# An antibody Fv against heat shock protein HspQ

Target, HspQ from Gammaproteobacteria: MTDTIKARFGIGEIVQHNLFGYRGVIVDADAGFQGDEGWYNKNAPGNPSKSQPWYHLLVHGSVHHAYAAEINLVKDDTSDPVEHPELDYFFDTFIDGMYHRRRYSN

Starting Fv: VH: QVQLQESGAGLVKPSETLSLTCGVAGGSIKTAYHSWIRQPPGKGLEWIGEISVIRGAPYNPSLKSRVTISVDTSKSQFSLKLSSVTAADTAVYYCARTDVRQIGSPMRDYWGQGTLVTVSS VL: DIQMTQSPSILSASVGDRVTITCRASQSISNYLAWYQQKPGKAPTLVIYDATKLASGVPSRFSGTESGTEFTLTISSLQPDDFATYYCQQYYSPPYTFGQGTKLEIK

In silico complex, binder last:
Amino acid sequence: MTDTIKARFGIGEIVQHNLFGYRGVIVDADAGFQGDEGWYNKNAPGNPSKSQPWYHLLVHGSVHHAYAAEINLVKDDTSDPVEHPELDYFFDTFIDGMYHRRRYSN
Amino acid sequence: QVQLQESGAGLVKPSETLSLTCGVAGGSIKTAYHSWIRQPPGKGLEWIGEISVIRGAPYNPSLKSRVTISVDTSKSQFSLKLSSVTAADTAVYYCARTDVRQIGSPMRDYWGQGTLVTVSS
Amino acid sequence: DIQMTQSPSILSASVGDRVTITCRASQSISNYLAWYQQKPGKAPTLVIYDATKLASGVPSRFSGTESGTEFTLTISSLQPDDFATYYCQQYYSPPYTFGQGTKLEIK
Repeated sequence: MTDTIKARFGIGEIVQHNLFGYRGVIVDADAGFQGDEGWYNKNAPGNPSKSQPWYHLLVHGSVHHAYAAEINLVKDDTSDPVEHPELDYFFDTFIDGMYHRRRYSN
Repeated sequence: QVQLQESGAGLVKPSETLSLTCGVAGGSIKTAYHSWIRQPPGKGLEWIGEISVIRGAPYNPSLKSRVTISVDTSKSQFSLKLSSVTAADTAVYYCARTDVRQIGSPMRDYWGQGTLVTVSS
Repeated sequence: DIQMTQSPSILSASVGDRVTITCRASQSISNYLAWYQQKPGKAPTLVIYDATKLASGVPSRFSGTESGTEFTLTISSLQPDDFATYYCQQYYSPPYTFGQGTKLEIK
């Protein structure tokens, strides 16, 4: 049960990864880790807790998504937009450093 | 260890719908891209499309009007439907998975064993 | 669509040879290029990802290079187990197209 865990970041916020230094925009959040053990061992160095929020990101300047623990993210203070080919799938507008969406998928 | 297994009918009549399911064992659906690739006998690989639980599915434009890829997270499965098939759709169909990864992390790629689907008039 | 043009279509070589297979993209794809090995009757297996990086468990005799839109797969000393068909695939932009394949035949 993860209903007591409060996410620091929301969908449309731009963040920076404190280990890898990349910027990204949040497109979804999980109250706890939703991957598998094999993925965790290979993609989550430093063994961040599985009991915190984990975020799905569009990675700036790439074609990739990322999945990152909250402890590894800091707010991006630049107000600069994110460059990603899938951005328009998730968001309609960029206002005051934050992306906004309509409920497009039904 | 993540394992993928294709299932579905191996023989489909022309004009009908080809329907395949890929079961995902040992891995989370939510942290991966899942795709379908086909290979006609004696020919090369053709990417059909992919899906993730976060976004919709890009499809190969040559097939887009006939293809649906869907995911069922509760069953750890994803599926392919290809409508209005012809003999040209005869191929080995593979399901595949690529884990979402951090920049710089190794790519982890998984393929099912493949299943031959024959479209016979 | 990004076309991936692979050459040669068939390559014959002896054990111990150095062989190179080339894949050219019709536009820039950055380093979003993979090489796959496929043996008869089996699914493809990843050899190289991100144009130059060796996949887990792949012998170090395999290597990849990139220069602009030209990508190569090199096997420095061909072994009998390397007999297979090789495909490049771009994953820069959908559709994620494959090259047409190179059949590597060992004499």

The site combines aromatic and nonpolar target residues, including Phe20, Tyr22, Trp39, Val59 and Tyr67, with acidic ones such as Asp30, Asp36 and Glu86. The heavy-chain loops CDR-H1, CDR-H2 and CDR-H3 cover most of it, while the light chain rests against target Val63 and His64. Numbering is sequential along each chain.

All structures and binding effects here are computed, not measured. Each variant is built from and compared with the reference, the best design so far.

## The Tyr22 patch and the CDR-H2 side

What does heavy-chain I103P do to the starting design?

Prediction: Computed binding goes up sharply with I103P, and this variant becomes the reference. In CDR-H3, proline lies against target Tyr22 and Val59 just as isoleucine does. Elsewhere, heavy-chain Arg55 loses touch with target Phe90, and heavy-chain Val100 with target His65. These contacts do not explain the gain.

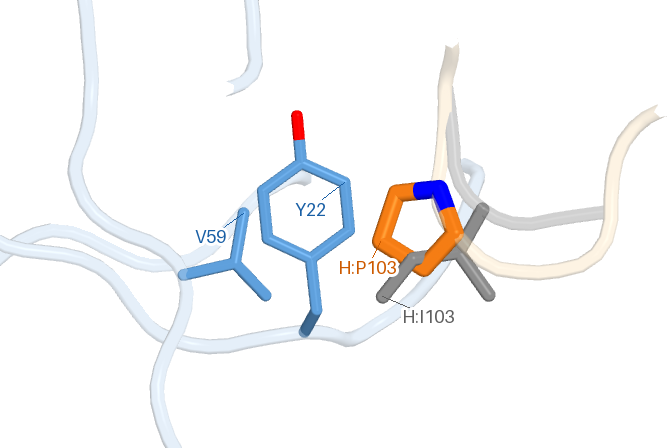
Heavy-chain I103P beside target Tyr22 and Val59, with the old side chain gray, the new one orange and target residues blue. Here and below, any dashes link polar atoms that lie close in one sampled model; the text follows the consensus of the predictions, so the two can differ.

How does heavy-chain R55N, in CDR-H2, compare?

Prediction: R55N ranks far lower and is dropped. Arginine forms a salt bridge with target Glu86 and leans on target Tyr89. Asparagine is shorter and neutral, so losing that pairing is a plausible cause, but the variant cannot be placed reliably enough to read its contacts.

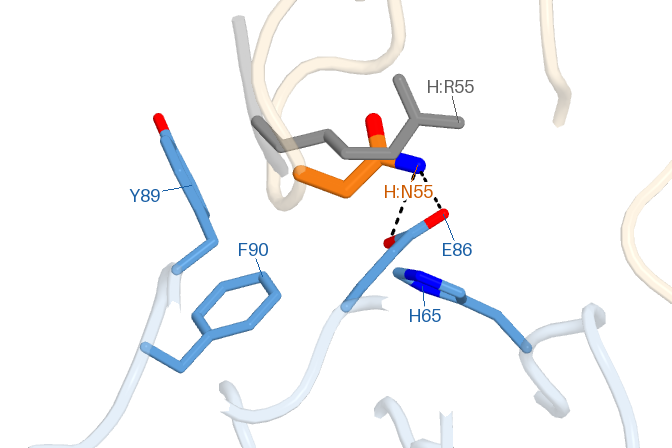
Heavy-chain R55N with target His65, Glu86, Tyr89 and Phe90.

What follows from heavy-chain I54Y next door?

Prediction: I54Y is far inferior by the score, so isoleucine stays. Isoleucine touches target His56 and His65, whereas tyrosine touches target Asp28 and His56 and hydrogen-bonds to the latter. Light-chain Tyr92 also loses contact with target Val63. The larger ring may shift the fit at a cost the new bond cannot repay.

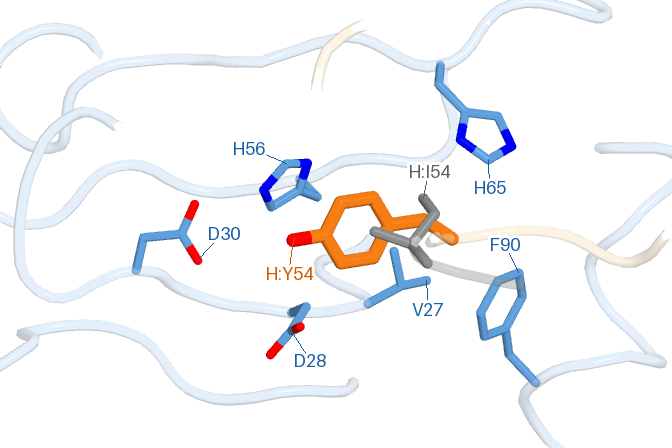
Heavy-chain I54Y among target Asp28, His56, His65 and Phe90.

## Around Trp39, His56 and Tyr22

Where does heavy-chain T31V + S105F rank?

Prediction: T31V + S105F ranks higher, and both edits enter the reference. In CDR-H1, valine keeps threonine's contacts with target Gly35, Trp39 and Tyr67, offering a methyl in place of a hydroxyl. In CDR-H3, serine only grazes target Asn43, while phenylalanine spreads across target Phe20, Lys42, Asn43 and Pro45. Heavy-chain Gln102 gains packing and a backbone hydrogen bond with target Asn43, and heavy-chain Ile54 reaches target Asp28. Better nonpolar packing may be responsible, though neither edit can be credited alone.

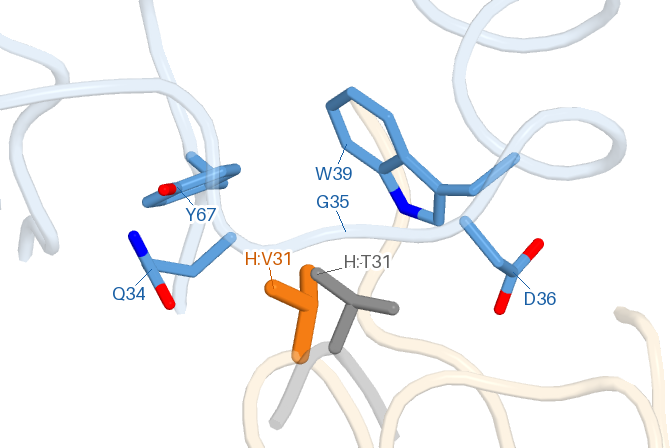
Heavy-chain T31V near target Gly35, Trp39 and Tyr67.

What is the effect of heavy-chain I54V?

Prediction: Computed binding is about unchanged with I54V, and the reference keeps isoleucine. Valine retains target Asp28 and His56 but gives up His65. Taken with the tyrosine variant, this suggests that the position suits a compact, branched side chain.

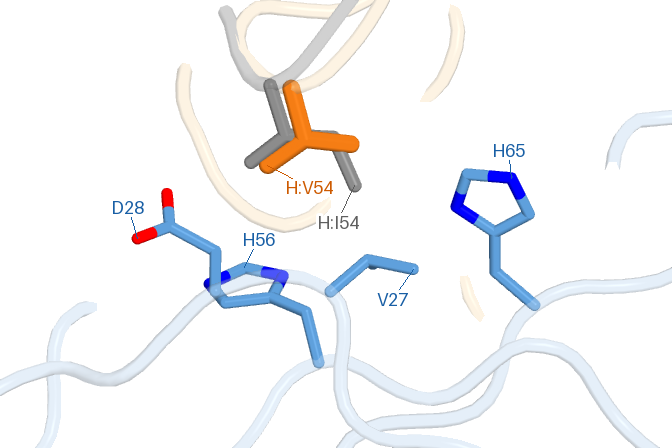
Heavy-chain I54V with target Val27, Asp28, His56 and His65.

How does heavy-chain P103L fare?

Prediction: P103L ranks lower, leaving proline in place. Leucine still meets target Tyr22 but loses proline's contact with target Val59. It may fit this part of the loop less well, although the missing contact is not established as the cause.

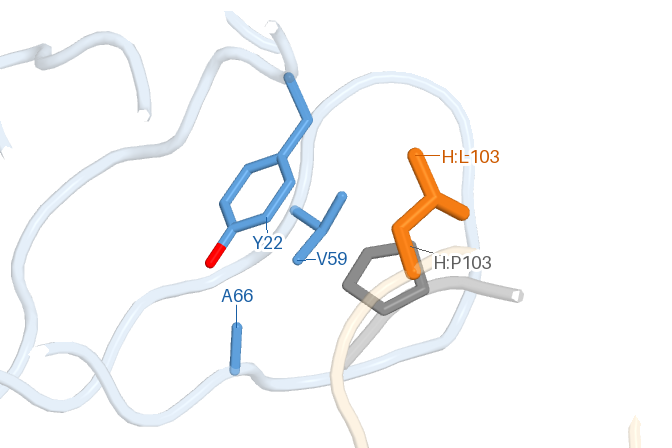
Heavy-chain P103L beside target Tyr22, Val59 and Ala66.

What happens with heavy-chain V100I + Q102V in CDR-H3?

Prediction: Computed binding goes down steeply with V100I + Q102V, and neither edit is kept. Isoleucine preserves valine's backbone hydrogen bond to target Trp39 and its packing against target His65 and Ala66. At heavy-chain position 102, valine touches target Phe20, Trp39 and Asn43, but glutamine's hydrogen bonds to target Tyr22, Asn43 and Tyr67 disappear.

Heavy-chain Tyr33 also loses its bond to the target His65 backbone, and heavy-chain Pro103 leaves target Val59, while heavy-chain Arg101 picks up target His64. The lost polar network is a likely cause, but the edits are not separated.

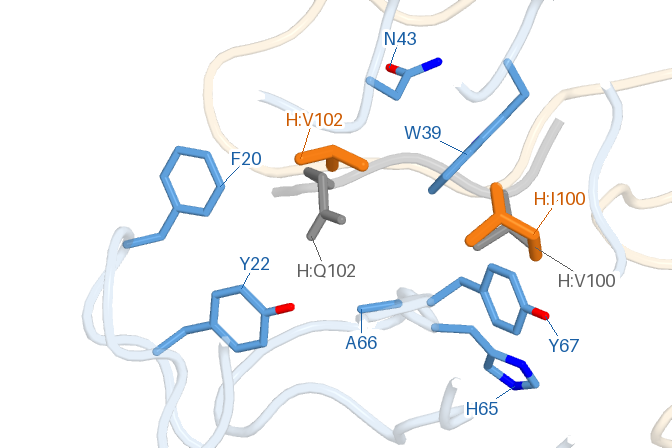
Heavy-chain V100I + Q102V among target Phe20, Tyr22, Trp39, Asn43, His65 and Tyr67.

## From His65 and Glu86 across to Phe20 and Trp39

How does heavy-chain Y33F + P58R compare with the reference?

Prediction: Y33F + P58R is superior by the score and becomes the reference. In CDR-H1, phenylalanine stays against target His65 without tyrosine's hydrogen bonds to it. In CDR-H2, proline has no stable target contact, whereas arginine forms a salt bridge with target Glu86. A backbone hydrogen bond to target Tyr89 passes from heavy-chain Gly56 to heavy-chain Arg55. The added charge pairing may help, but the gain belongs to the edits together.

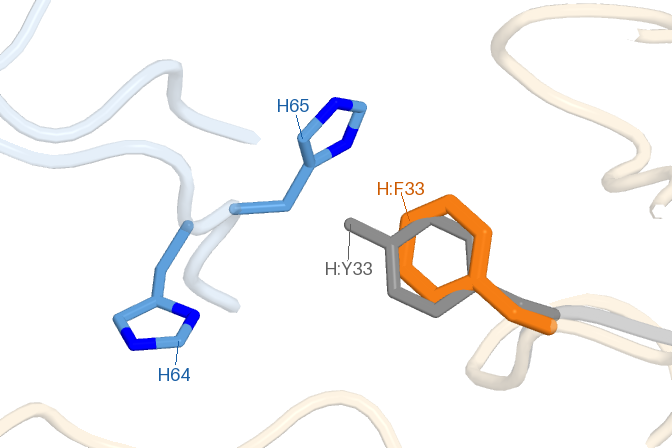
Heavy-chain Y33F next to target His64 and His65.

What does heavy-chain S28Q + R55Y do?

Prediction: S28Q + R55Y is inferior by the score and is set aside. In CDR-H1, glutamine keeps serine's contacts with target Gly35 and Asp36 but lacks its hydrogen bond to the target Gln34 backbone. Tyrosine gives up arginine's links to target Glu86 and Tyr89, lying instead against target Val27, Leu57, Leu58, His65 and Phe90 and bonding to the Leu57 backbone. Heavy-chain Ile54 loses target Phe90. As with R55N, removing the salt bridge may be costly, although S28Q could contribute.

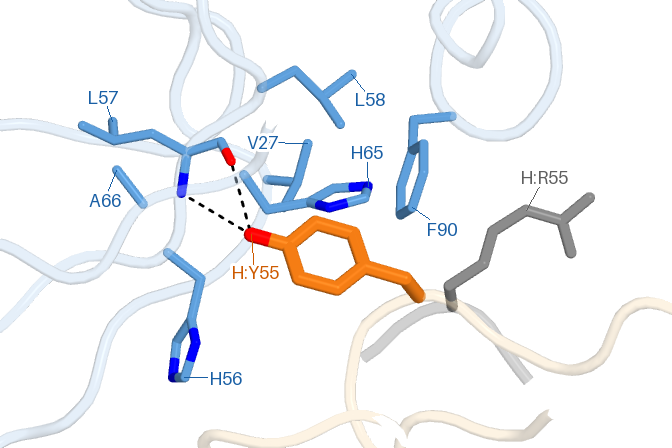
Heavy-chain R55Y with target Val27, Leu57, Leu58, His65 and Phe90.

Where does heavy-chain F105I land?

Prediction: F105I ranks about level with the reference, which retains phenylalanine. Isoleucine holds on to target Phe20 but no longer reaches Lys42, Asn43 or Pro45. The ring's wider footprint therefore seems to add little.

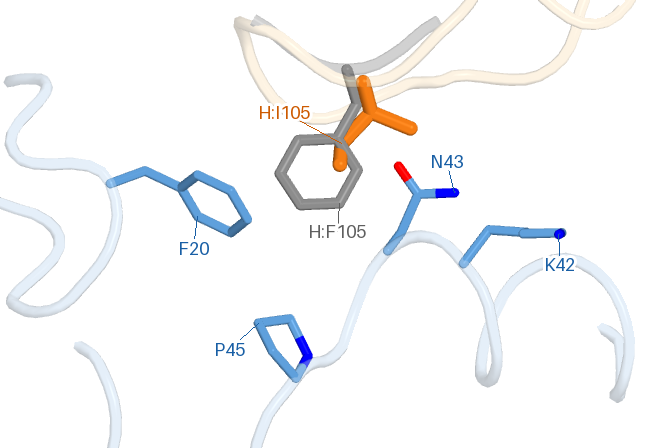
Heavy-chain F105I near target Phe20, Lys42, Asn43 and Pro45.

What comes of heavy-chain V31A + R58I?

Prediction: V31A + R58I ranks far lower and is not carried forward. Alanine only brushes target Gly35 and Tyr67 and loses valine's contact with target Trp39. Isoleucine trades the salt bridge to target Glu86 for packing against target Tyr89, and heavy-chain Arg55 loses its backbone bond to that tyrosine. Reduced packing, lost charge or both could explain the drop.

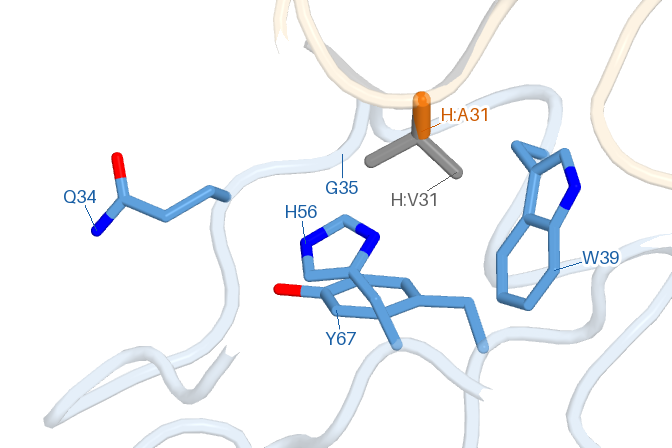
Heavy-chain V31A beside target Gly35, Trp39 and Tyr67.

## Charged contacts, CDR-H3 and the light-chain edge

How does heavy-chain Q102D + R108D affect the design?

Prediction: Q102D + R108D is about equal by the score, so the reference stands. At heavy-chain position 102, aspartate keeps the contact with target Phe20 and the hydrogen bond to target Tyr22, but loses the bonds to the target Asn43 and Tyr67 backbones. Further along CDR-H3, aspartate forms a salt bridge with target Lys42, which arginine merely touches. The changes may offset each other, or each may matter little.

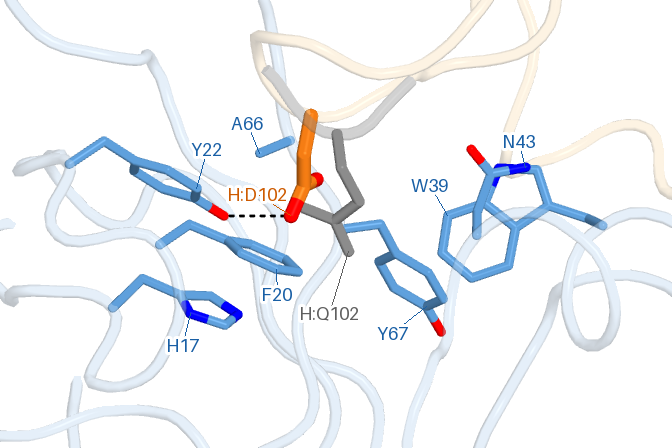
Heavy-chain Q102D among target Phe20, Tyr22, Asn43 and Tyr67.

What about heavy-chain K30R in CDR-H1?

Prediction: Computed binding holds roughly steady with K30R, and lysine stays. Both side chains pair with target Asp30 and touch target Gln34. Arginine adds a salt bridge to target Asp28 but leaves target His56, with no evident net benefit.

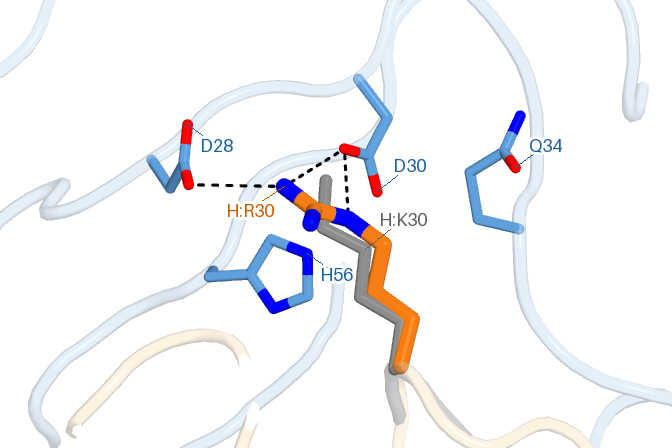
Heavy-chain K30R with target Asp28, Asp30, Gln34 and His56.

How does heavy-chain R108D fare alone?

Prediction: R108D ranks about the same and is not adopted. A salt bridge again replaces simple contact with target Lys42, and light-chain Tyr91 gains contact with target His64. Competition from water may limit the value of this charge pair. The result also suggests that Q102D is roughly neutral in the earlier combination.

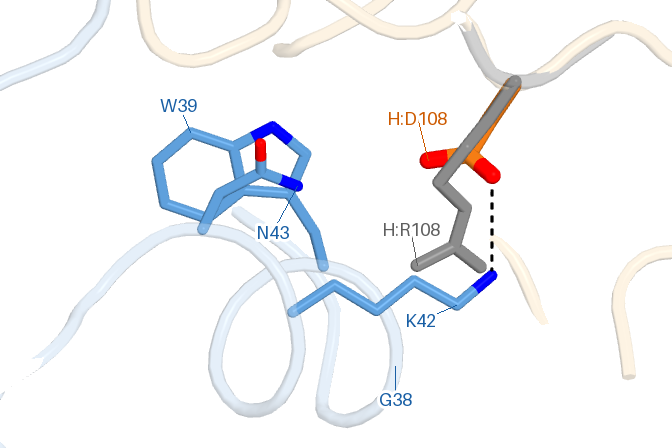
Heavy-chain R108D near target Trp39, Lys42 and Asn43.

What results from heavy-chain I103P's reversal, P103I + light-chain Y32T?

Prediction: P103I + Y32T is comparable by the score, and the reference is unchanged. Isoleucine keeps target Tyr22 but loses Val59. In CDR-L1, tyrosine rests on target Val63 and His64, whereas threonine scarcely reaches Val63. Heavy-chain Gln102 loses its bonds to target Tyr22 and Tyr67, heavy-chain Phe105 leaves target Asn43, and light-chain Tyr91 gains target His64. The contacts do not explain the even result. Proline's earlier advantage may depend on the surrounding sequence, or Y32T may compensate.

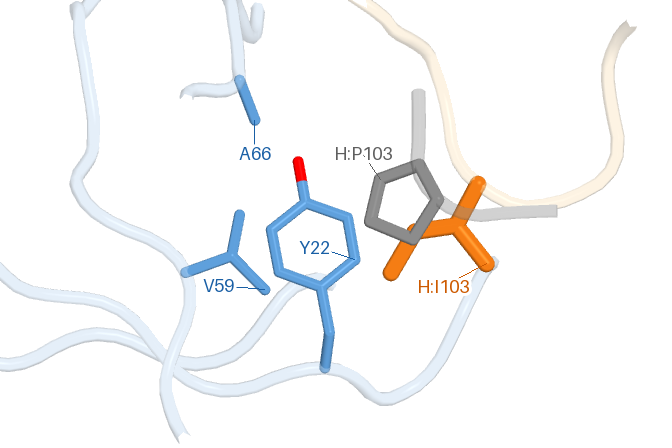
Heavy-chain P103I beside target Tyr22, Val59 and Ala66.

## The whole interface

The best design carries heavy-chain T31V + Y33F + P58R + I103P + S105F. It ranks far higher than the start, and its interface is predicted with confidence.

Final Fv: VH: QVQLQESGAGLVKPSETLSLTCGVAGGSIKVAFHSWIRQPPGKGLEWIGEISVIRGARYNPSLKSRVTISVDTSKSQFSLKLSSVTAADTAVYYCARTDVRQPGFPMRDYWGQGTLVTVSS VL: DIQMTQSPSILSASVGDRVTITCRASQSISNYLAWYQQKPGKAPTLVIYDATKLASGVPSRFSGTESGTEFTLTISSLQPDDFATYYCQQYYSPPYTFGQGTKLEIK

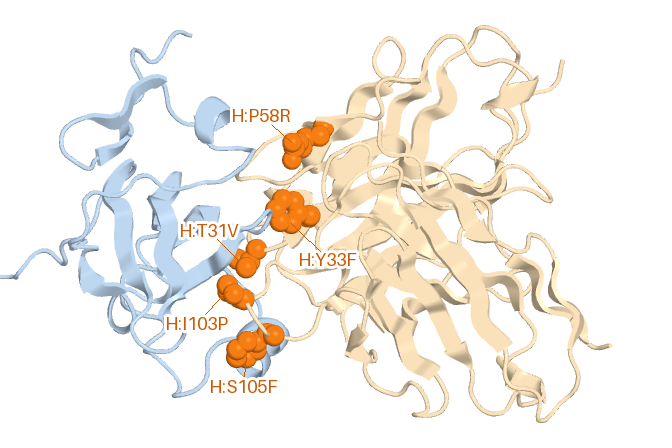
The final complex, with the target pale blue, the binder pale orange and side chains that differ from the start as orange spheres.

The predictions favor an interface carried mainly by the heavy chain, with positive charge facing target Glu86. Arginine is supported directly at heavy-chain position 55, and through paired edits at 58. They also favor a compact branched residue at heavy-chain 54 and, again from paired edits, valine at 31 against target Trp39 and Tyr67 and phenylalanine at 33 against target His65.

In CDR-H3, the favored pattern is a polar residue at 102 that can bond to target Tyr22, although one variant loses that bond without a net penalty. Proline is preferred at 103, perhaps depending on context, and either phenylalanine or isoleucine serves at 105 against target Phe20.

The heavy-chain changes to avoid are tyrosine at 54, loss of Arg55, leucine at 103, and the combinations V100I + Q102V and V31A + R58I. Extra salt bridges from heavy-chain positions 30 and 108 bring no clear gain in predicted binding.